# Side-chain replacements in an antibody Fv against a Herbidospora CATRA-associated small protein

The surface covered by the binder, an antibody Fv, was mostly helical and came from near both ends of the target sequence, combining small hydrophobic side chains with polar and charged ones. The target was a CATRA-Associated Small Protein domain-containing protein from Herbidospora. Every structure, and the effect of every sequence change, was computed rather than measured.

Target sequence: MTAHDDLLDLAADIAQWRVPPEQWERIGGLLEQAAASLDEPAALRLVLEELENAGQGRITKIGTPPIVPPPPPVRERLNQLVHALSGPKK

Starting Fv: VH: EVQLVESGGGLVQPGGSLRLSCAASGFTLKIYEIHWVRQAPGKGLEWVAYINAKLGVTSYADSVKGRFTISADTSKNTAYLQMNSLRAEDTAVYYCARIEFGSGGGGLLYLQYWGQGTLVTVSS VL: DIQMTQSPSSLSASVGDRVTITCRASQSIGDYLAWYQQKPGKAPKLLIYSASTLQSGVPSRFSGSRSGTDFTLTISSLQPEDFATYYCQQVYDPDPWTFGQGTKVEIK

Predicted starting complex, target first:
Amino acid sequence: MTAHDDLLDLAADIAQWRVPPEQWERIGGLLEQAAASLDEPAALRLVLEELENAGQGRITKIGTPPIVPPPPPVRERLNQLVHALSGPKK
Amino acid sequence: EVQLVESGGGLVQPGGSLRLSCAASGFTLKIYEIHWVRQAPGKGLEWVAYINAKLGVTSYADSVKGRFTISADTSKNTAYLQMNSLRAEDTAVYYCARIEFGSGGGGLLYLQYWGQGTLVTVSS
Amino acid sequence: DIQMTQSPSSLSASVGDRVTITCRASQSIGDYLAWYQQKPGKAPKLLIYSASTLQSGVPSRFSGSRSGTDFTLTISSLQPEDFATYYCQQVYDPDPWTFGQGTKVEIK
């Protein structure tokens, strides 16, 4: 599987995530780094690992901020990545 | 060329059901947001719902939640809007539309490609 | 819901006139705003996205700007093909995305 294929699979997972708003800011920044690293497979692999770790932030503390789906800026970045990586296949 | 063609509109009684289709050509439907936007006669545009099948995301306007379901059949490159429990206020031309992919990456949430629309009339 | 209040609801103008249409958001939406043109019996056409960026193929006489929550569409010199209804749309909050009510531009 290429790093691009793995990024597409992760983007589909991210669209299903529910995390606190602060975590979405981190995820948004990592998605931006992924978009900037599309021609650098080794760099992209590091960003993918960081993204996976960002989605695994489990909060077990009392009074946690509410978890929410991807906000509009993150959703725009996800669409941007899907578009950039999926090109016309048909 | 990118094309979207709506079908399935018609006359239906209140409480009835209707399924609209949005057949896509010139692009792979499942990797784009597909939106339904409606326009009541003589009125403005109202957003209804969207789907991104690749990302597994759907969302609905409050006015249609619980009554309308958006889906996609990726093998047919077609999106659907199942409309149940129809009301007179659902009478409109229904457009399907696809987001824009700007060359600099901007504008991905904006609706560049639109179908011709299909008329749904809900009347006794 | 984010309300988009468009003004005026209609206007009459002559070819060559400068036309300005405004759209006000009920809360901050950044630059997440589009302008559409719609002619009778036709689907809307995207003119401007991200508040001020012209879509490819749109004439340079169209421009968009933002000041806070106030957005402006300007047609610097109205042409015969510009008589239509114009809508703004916010794409900041998808629950729900909302349009302005429209501004009809008619021949004087």
């Amino acid at each position: 599987m290429t790093a691009h294929d793995d990024l597409l699979d992760l983007a589909a997972d991210i669209a299903q995530w529910r995390v606190p708003p602060e975590q979405w800011e981190r995820i948004g920044g990592l998605l931006e780094q992924a978009a900037a690293s599309l021609d650098e497979p080794a760099a992209l692999r590091l960003v993918l690992e960081e993204l996976e770790n960002a989605g695994q932030g489990r909060i077990t503390k009392i009074g946690t901020p509410p978890i929410v789906p991807p906000p509009p800026p993150v959703r725009e970045r996800l669409n941007q990545l899907v578009h950039a990586l999926s090109g016309p296949k048909k | 060329e990118v094309q979207l063609v709506e079908s399935g509109g018609g006359l239906v009684q209140p409480g009835g059901s209707l399924r609209l289709s949005c057949a896509a050509s010139g692009f792979t439907l499942k990797i784009y947001e597909i939106h339904w936007v409606r326009q009541a006669p003589g009125k403005g545009l109202e957003w209804v719902a969207y789907i991104n099948a690749k990302l597994g995301v759907t969302s609905y306007a409050d006015s249609v939640k619980g009554r309308f379901t958006i889906s996609a059949d990726t093998s047919k490159n077609t999106a659907y809007l199942q409309m149940n429990s129809l009301r007179a206020e659902d009478t409109a031309v229904y457009y399907c539309a696809r987001i824009e992919f700007g060359s600099g990456g901007g504008g991905l949430l904006y609706l560049q490609y639109w179908g011709q629309g299909t008329l749904v009339t809900v009347s006794s | 819901d984010i309300q988009m209040t468009q003004s005026p609801s209609s206007l009459s103008a002559s070819v060559g006139d400068r036309v300005t249409i405004t759209c006000r958001a009920s809360q901050s939406i950044g630059d997440y705003l589009a302008w559409y043109q719609q002619k009778p019996g036709k689907a809307p056409k995207l003119l401007i996205y991200s508040a001020s960026t012209l879509q490819s193929g749109v004439p340079s006489r169209f421009s968009g700007s933002r000041s806070g929550t106030d957005f402006t569409l300007t047609i610097s010199s109205l042409q015969p093909e510009d008589f239509a209804t114009y809508y703004c749309q916010q794409v900041y909050d998808p629950d729900p995305w909302t349009f302005g009510q429209g501004t009809k531009v008619e021949i004087k």

Numbering ran sequentially along each chain rather than by an antibody scheme. In the starting model, heavy-chain Glu33 formed a salt bridge with target Arg75 and a hydrogen bond with Asn79. Heavy-chain Leu55 covered target Ala11, Ala12, Ala15 and Val82, while heavy-chain Tyr32 and Phe101 met target His83. Each mutant was made from, and compared with, the running best, initially this design.

## Heavy-chain p.Leu55Phe and p.Phe101Arg

The mutant carrying p.Leu55Phe and p.Phe101Arg was expected to be a weaker binder and was dropped. It could not be placed reliably on the target. A rigid ring in CDR-H2 may have fitted the alanine patch poorly, or a charged CDR-H3 side chain may have been a poor partner for target His83.

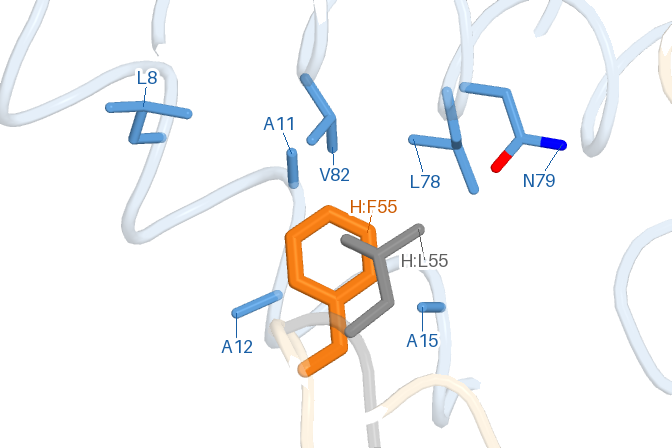
Heavy-chain p.Leu55Phe, old side chain gray and new orange, with target residues including Ala11, Ala12, Ala15 and Val82 in blue. Each close-up shows one of several predicted models, with close polar atoms joined by dashes; a bond that most other predictions lack is treated as absent in the text.

## Heavy-chain p.Asn52Leu

With p.Asn52Leu in CDR-H2, a much stronger binder was expected, and the mutant became the running best. Asparagine had hydrogen-bonded to target Asn79, which leucine only grazed. Heavy-chain Leu55 also lost target Ala15, and heavy-chain Gly56 lost its backbone bond to Gln16. These losses did not explain the gain; perhaps a nonpolar side chain seated the loop better.

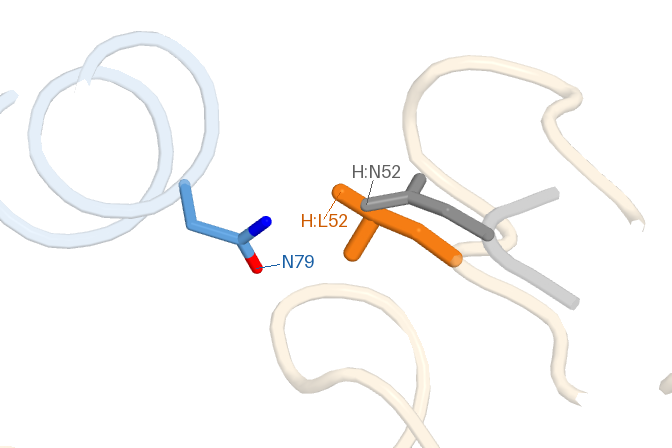
Heavy-chain p.Asn52Leu beside target Asn79.

## Heavy-chain p.Ile31Leu and p.Phe101Trp

Combining p.Ile31Leu with p.Phe101Trp gave an expected stronger binder, and both were carried forward. In CDR-H1, Leu31 kept isoleucine's contacts with target Val82 and Ser86 and added His83, including a backbone hydrogen bond. The broader Trp101 ring reached target Gln80 as well as Asn79 and His83, which phenylalanine had by then covered. Heavy-chain Gly106 and Gly107 gained backbone bonds to target Gln80 and Asn79, respectively. Fuller coverage of this helix plausibly helped, but neither replacement could be credited alone.

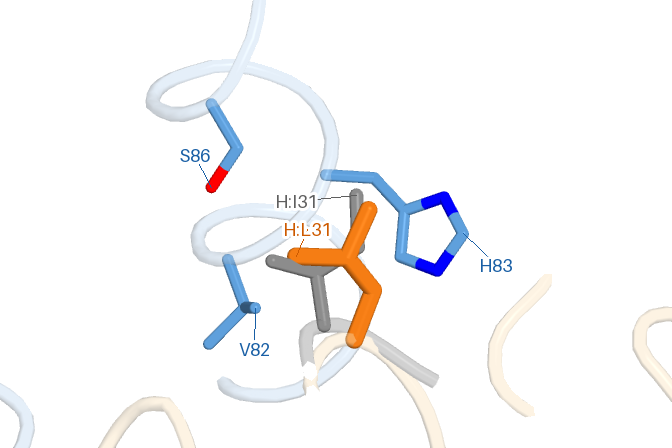
Heavy-chain p.Ile31Leu with target Val82, His83 and Ser86.

## Heavy-chain p.Leu31Tyr and p.Leu108Tyr

A much weaker binder was expected from p.Leu31Tyr with p.Leu108Tyr, and neither was kept. Tyr31 hydrogen-bonded to the backbone of target Ser86 but lost leucine's packing against His83. Tyr108 lay against target Glu76, Asn79 and Gln80, where leucine had made only slight contact. However, heavy-chain Val57 left target Ala15, and the Gly106 and Gly107 backbone bonds disappeared, suggesting that added bulk displaced neighboring contacts.

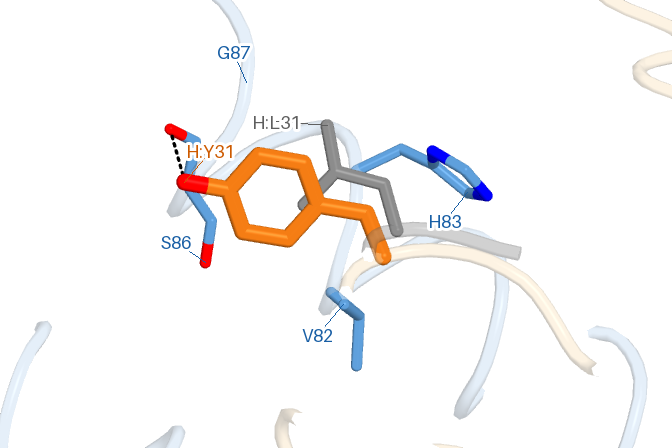
Heavy-chain p.Leu31Tyr with target Val82, His83, Ser86 and Gly87.

## Heavy-chain p.Ile99Ser and p.Gly107Tyr

The CDR-H3 pair p.Ile99Ser and p.Gly107Tyr was expected to bind more weakly and was discarded. Serine lost isoleucine's faint contact with target Asn79, and tyrosine exchanged glycine's backbone bond to Asn79 for packing against Glu76. Light-chain Pro94 gained target Arg75, but heavy-chain Gly106 released Gln80. Either replacement might have disturbed the loop's shape.

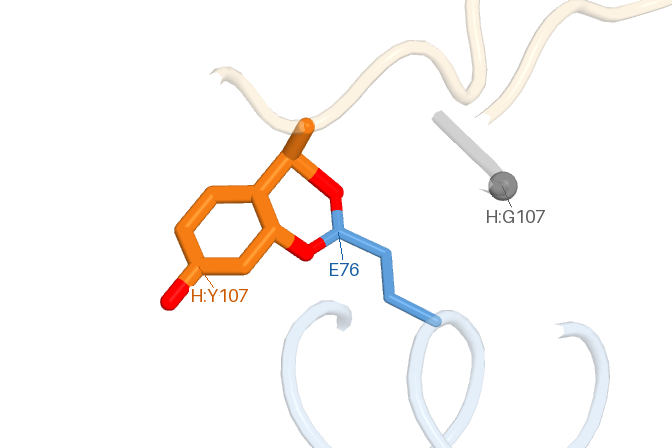
Heavy-chain p.Gly107Tyr near target Glu76, with the old binder laid onto the new pose.

## Heavy-chain p.Leu52Asn and p.Gly107Ser

Together, p.Leu52Asn and p.Gly107Ser yielded an expected much weaker binder, which was set aside. Asn52 regained its hydrogen bond to target Asn79, whereas Ser107 lost glycine's bond there and only brushed Glu76. Heavy-chain Leu108 gained target Asn79 and Gln80, but heavy-chain Leu31 lost Val82 and Ser86, and Trp101 lost Asn79. The result agreed with the earlier preference for leucine at position 52, although serine could have contributed.

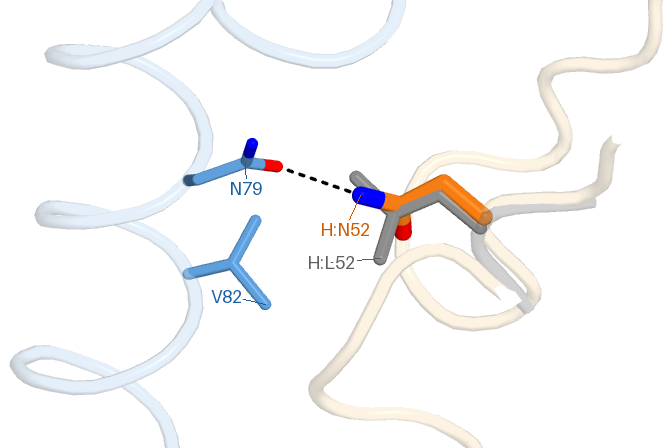
Heavy-chain p.Leu52Asn with target Asn79 and Val82.

## Heavy-chain p.Glu33Ser and p.Gly107Leu

The mutant with p.Glu33Ser and p.Gly107Leu was expected to be a far weaker binder and was rejected. Its position on the target was uncertain. Serine, short and uncharged, could not reproduce the CDR-H1 salt bridge to target Arg75, and leucine may have crowded the loop where glycine had bonded to Asn79.

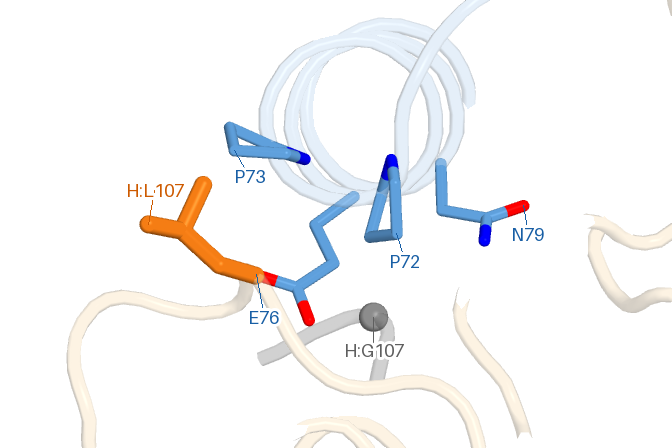
Heavy-chain p.Gly107Leu laid onto the earlier design's pose, with target Pro72, Pro73, Glu76 and Asn79.

## Heavy-chain p.Gly104Met and light-chain p.Tyr32Phe

Pairing heavy-chain p.Gly104Met with light-chain p.Tyr32Phe gave an expected weaker binder, leaving the running best in place. In CDR-L1, phenylalanine preserved tyrosine's contacts with target Pro72 and Pro73. Methionine found no lasting partner where glycine had skimmed target Gln80, and the heavy-chain Gly106 and Gly107 backbone bonds were lost. Altered CDR-H3 geometry seemed the likelier cause, though it was not isolated.

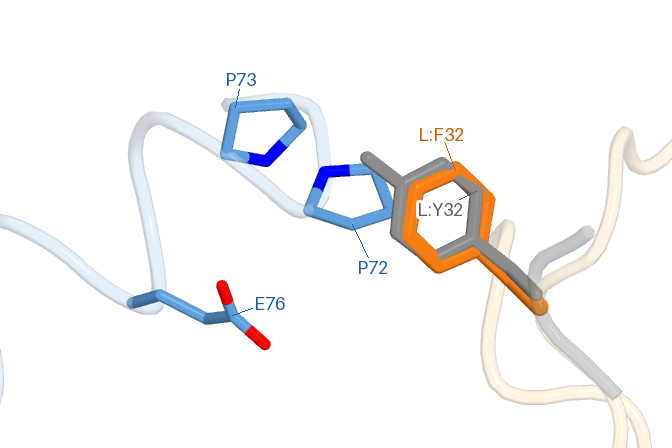
Light-chain p.Tyr32Phe with target Pro72, Pro73 and Glu76.

## Heavy-chain p.Thr58Pro and p.Trp101Leu

For p.Thr58Pro with p.Trp101Leu, the expectation was a much weaker binder, and neither was retained. Position 58 made no persistent contact before or after. Leu101 kept target His83 but gave up Asn79 and Gln80, which heavy-chain Ile99 and Leu108 took up. The heavy-chain Gly106 and Gly107 bonds vanished, as did a salt bridge between light-chain Asp95 and target Arg18. Losing the broad ring probably mattered, but proline could also have strained CDR-H2.

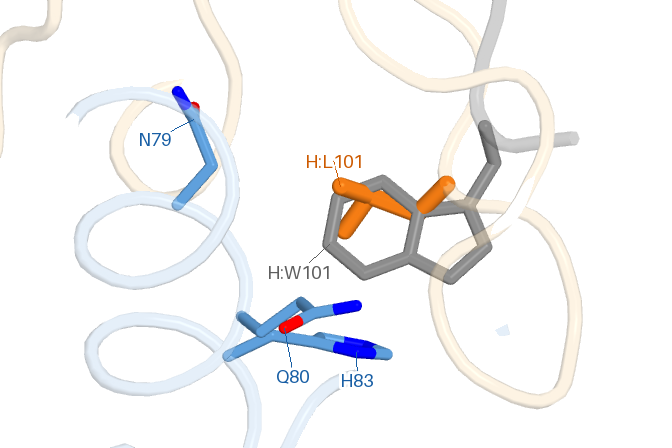
Heavy-chain p.Trp101Leu with target Asn79, Gln80 and His83.

## Heavy-chain p.Lys54Gln

The CDR-H2 replacement p.Lys54Gln was expected to give a comparable binder and was not adopted. Glutamine kept lysine's contact with target Val82 and added a hydrogen bond to Ser86. That bond may have done little more than replace bonds to water.

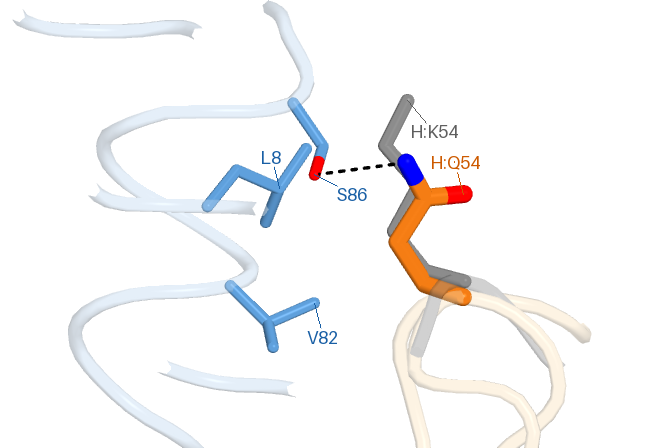
Heavy-chain p.Lys54Gln with target Leu8, Val82 and Ser86.

## Heavy-chain p.Tyr50Arg and light-chain p.Tyr32Phe

Heavy-chain p.Tyr50Arg with light-chain p.Tyr32Phe was expected to make a far weaker binder and went no further. No dependable binding geometry emerged. Heavy-chain Tyr50 had lightly contacted target Arg75, so an arginine there might have been repelled. Light-chain Phe32 had previously preserved the proline contacts, making it the less likely cause.

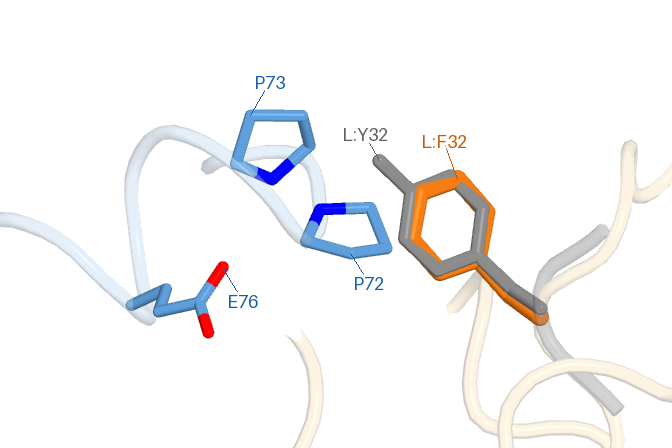
Light-chain p.Tyr32Phe beside target Pro72, Pro73 and Glu76.

## Heavy-chain p.His35Tyr and light-chain p.Tyr32Leu

A much weaker binder was expected when heavy-chain p.His35Tyr accompanied light-chain p.Tyr32Leu, and both were dropped. The modelled complex was too uncertain to assign contacts. Tyrosine may have crowded the space where histidine had grazed target Arg75, while leucine removed the flat aromatic face that had covered target Pro72 and Pro73.

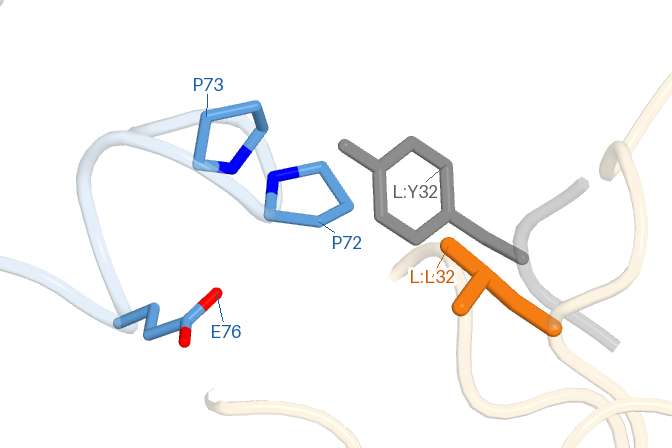
Light-chain p.Tyr32Leu with target Pro72, Pro73 and Glu76.

## Heavy-chain p.Ser103Asp

With p.Ser103Asp, expected binding was essentially unchanged, and the running best stood. Neither serine nor aspartate engaged the target consistently from this CDR-H3 position, so the added charge probably faced solvent.

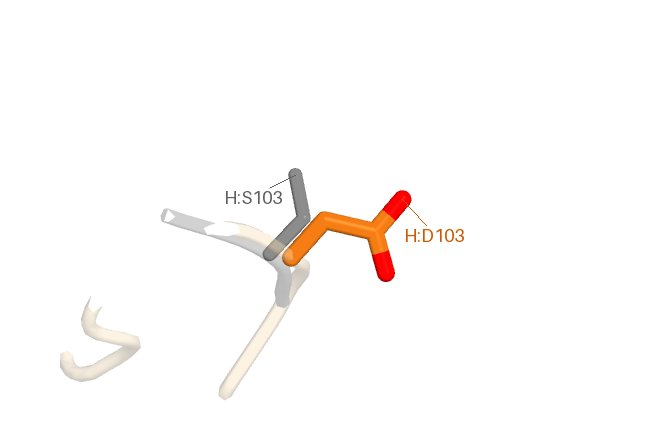
Heavy-chain p.Ser103Asp, with no target residue near enough to be drawn.

## Heavy-chain p.Tyr32Leu and p.Gly107Asp

The combination of p.Tyr32Leu and p.Gly107Asp was expected to be a much weaker binder and was not kept. It had no trustworthy placement on the target. Leucine removed the CDR-H1 ring that had rested against target His83. Aspartate replaced the flexible glycine bonded to Asn79, possibly also bringing a repulsive charge near target Glu76.

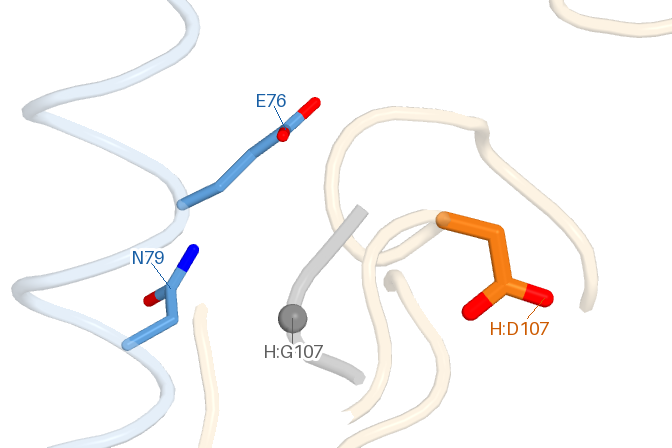
Heavy-chain p.Gly107Asp laid onto the earlier design's pose, with target Glu76 and Asn79.

## Light-chain p.Asp93Asn

Alone, p.Asp93Asn in CDR-L3 gave an expected binder of similar strength and was not carried forward. Both side chains made only glancing contact with target Pro69, so the charge appeared dispensable. Light-chain Pro94 gained target Arg75, while light-chain Tyr32 lost Pro73.

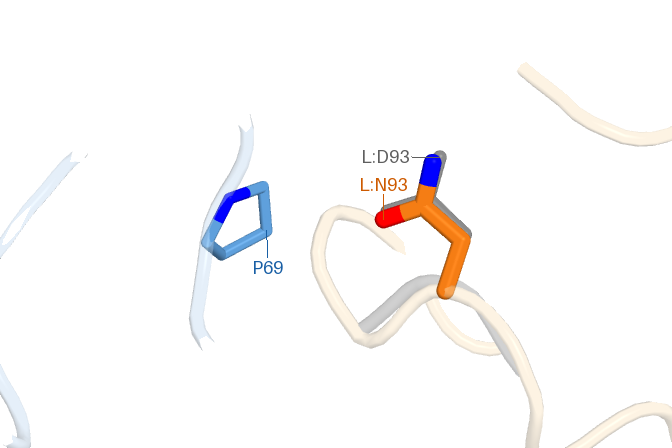
Light-chain p.Asp93Asn beside target Pro69.

## Heavy-chain p.Ile99Leu and light-chain p.Asp93Asn

Heavy-chain p.Ile99Leu with light-chain p.Asp93Asn was expected to be a stronger binder, and this mutant became the running best. Leu99 lightly met target Arg75 as well as Asn79, while Asn93 still skimmed Pro69. Heavy-chain Trp101 shifted from target Gln80 to Glu76, and the heavy-chain Gly102 and Ser103 backbones bonded to Gln80 and Glu76, respectively. Heavy-chain Gly106 released target Gln80, and Leu31 lost Val82. Because p.Asp93Asn alone had been neutral, leucine probably drove the gain by reseating CDR-H3, although the replacements might have cooperated.

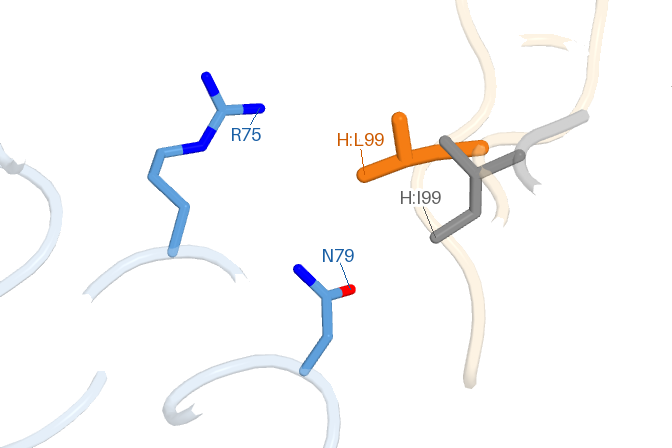
Heavy-chain p.Ile99Leu with target Arg75 and Asn79.

## Light-chain p.Val91Ile

No appreciable change in binding was expected from p.Val91Ile in CDR-L3, and valine was retained. The slightly larger isoleucine still only brushed target Pro72. Backbone bonding to target Glu76 passed from heavy-chain Ser103 and Gly104 to Gly102, apparently an even exchange.

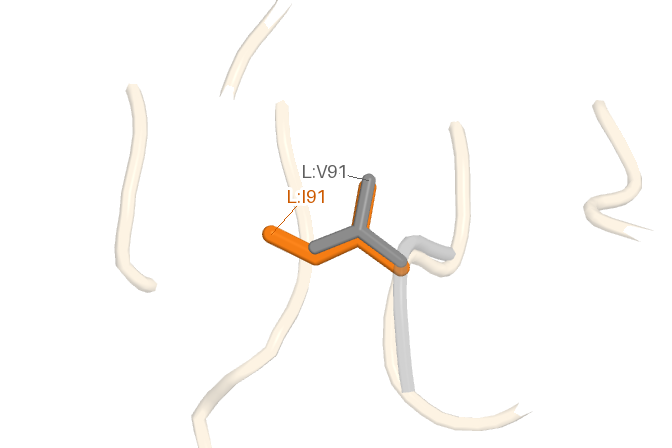
Light-chain p.Val91Ile, with no target residue near enough to be drawn.

## The final design and the target's preferences

The overall best carried heavy-chain p.Ile31Leu, p.Asn52Leu, p.Ile99Leu and p.Phe101Trp with light-chain p.Asp93Asn. It was expected to be a much stronger binder than the starting Fv, and its interface was predicted with confidence.

Final Fv: VH: EVQLVESGGGLVQPGGSLRLSCAASGFTLKLYEIHWVRQAPGKGLEWVAYILAKLGVTSYADSVKGRFTISADTSKNTAYLQMNSLRAEDTAVYYCARLEWGSGGGGLLYLQYWGQGTLVTVSS VL: DIQMTQSPSSLSASVGDRVTITCRASQSIGDYLAWYQQKPGKAPKLLIYSASTLQSGVPSRFSGSRSGTDFTLTISSLQPEDFATYYCQQVYNPDPWTFGQGTKVEIK

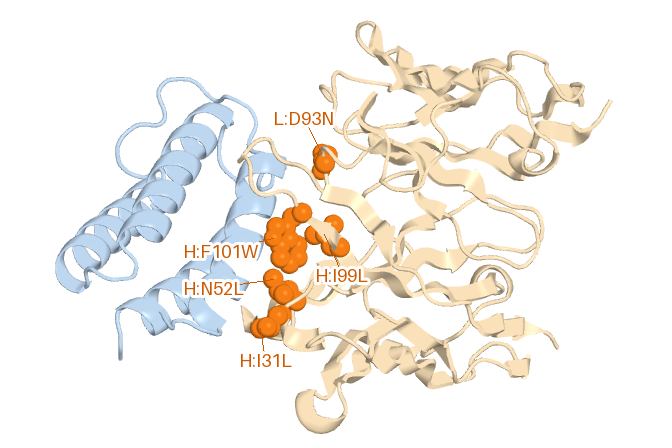
The final complex, with the target pale blue, the binder pale orange and side chains that differ from the start as orange spheres.

The predictions favored an acidic side chain at heavy-chain 33 to meet target Arg75 and Asn79, and aromatic rings at heavy-chain 32 and 101 around His83, with tryptophan at 101. Leucine was favored at heavy-chain 31 against target His83 and Ser86, and at 52 and 99 despite little direct contact. Heavy-chain Leu55 and Val57 supplied aliphatic cover for the patch formed by target Leu8, Ala11, Ala12, Ala15 and Val82.

The models also favored a glycine-rich CDR-H3, whose backbone from heavy-chain Ser103 to Leu108 bonded to target Glu76, with Leu109 lying against Pro72, Arg75 and Glu76. The light chain contributed an aromatic ring at 32 over target Pro72 and Pro73, and an acid at 95 opposite Arg18.

The predictions disfavored mutants that replaced heavy-chain Gly104 or Gly107, enlarged heavy-chain 35, 55 or 108, put tyrosine at heavy-chain 31, or placed arginine at heavy-chain 50 or 101. These warnings came from paired replacements and remained tentative for any one position. Added hydrogen bonds alone did not reliably improve predicted binding, which appeared to depend more on well-fitted nonpolar side chains and a loop backbone free to approach the helix.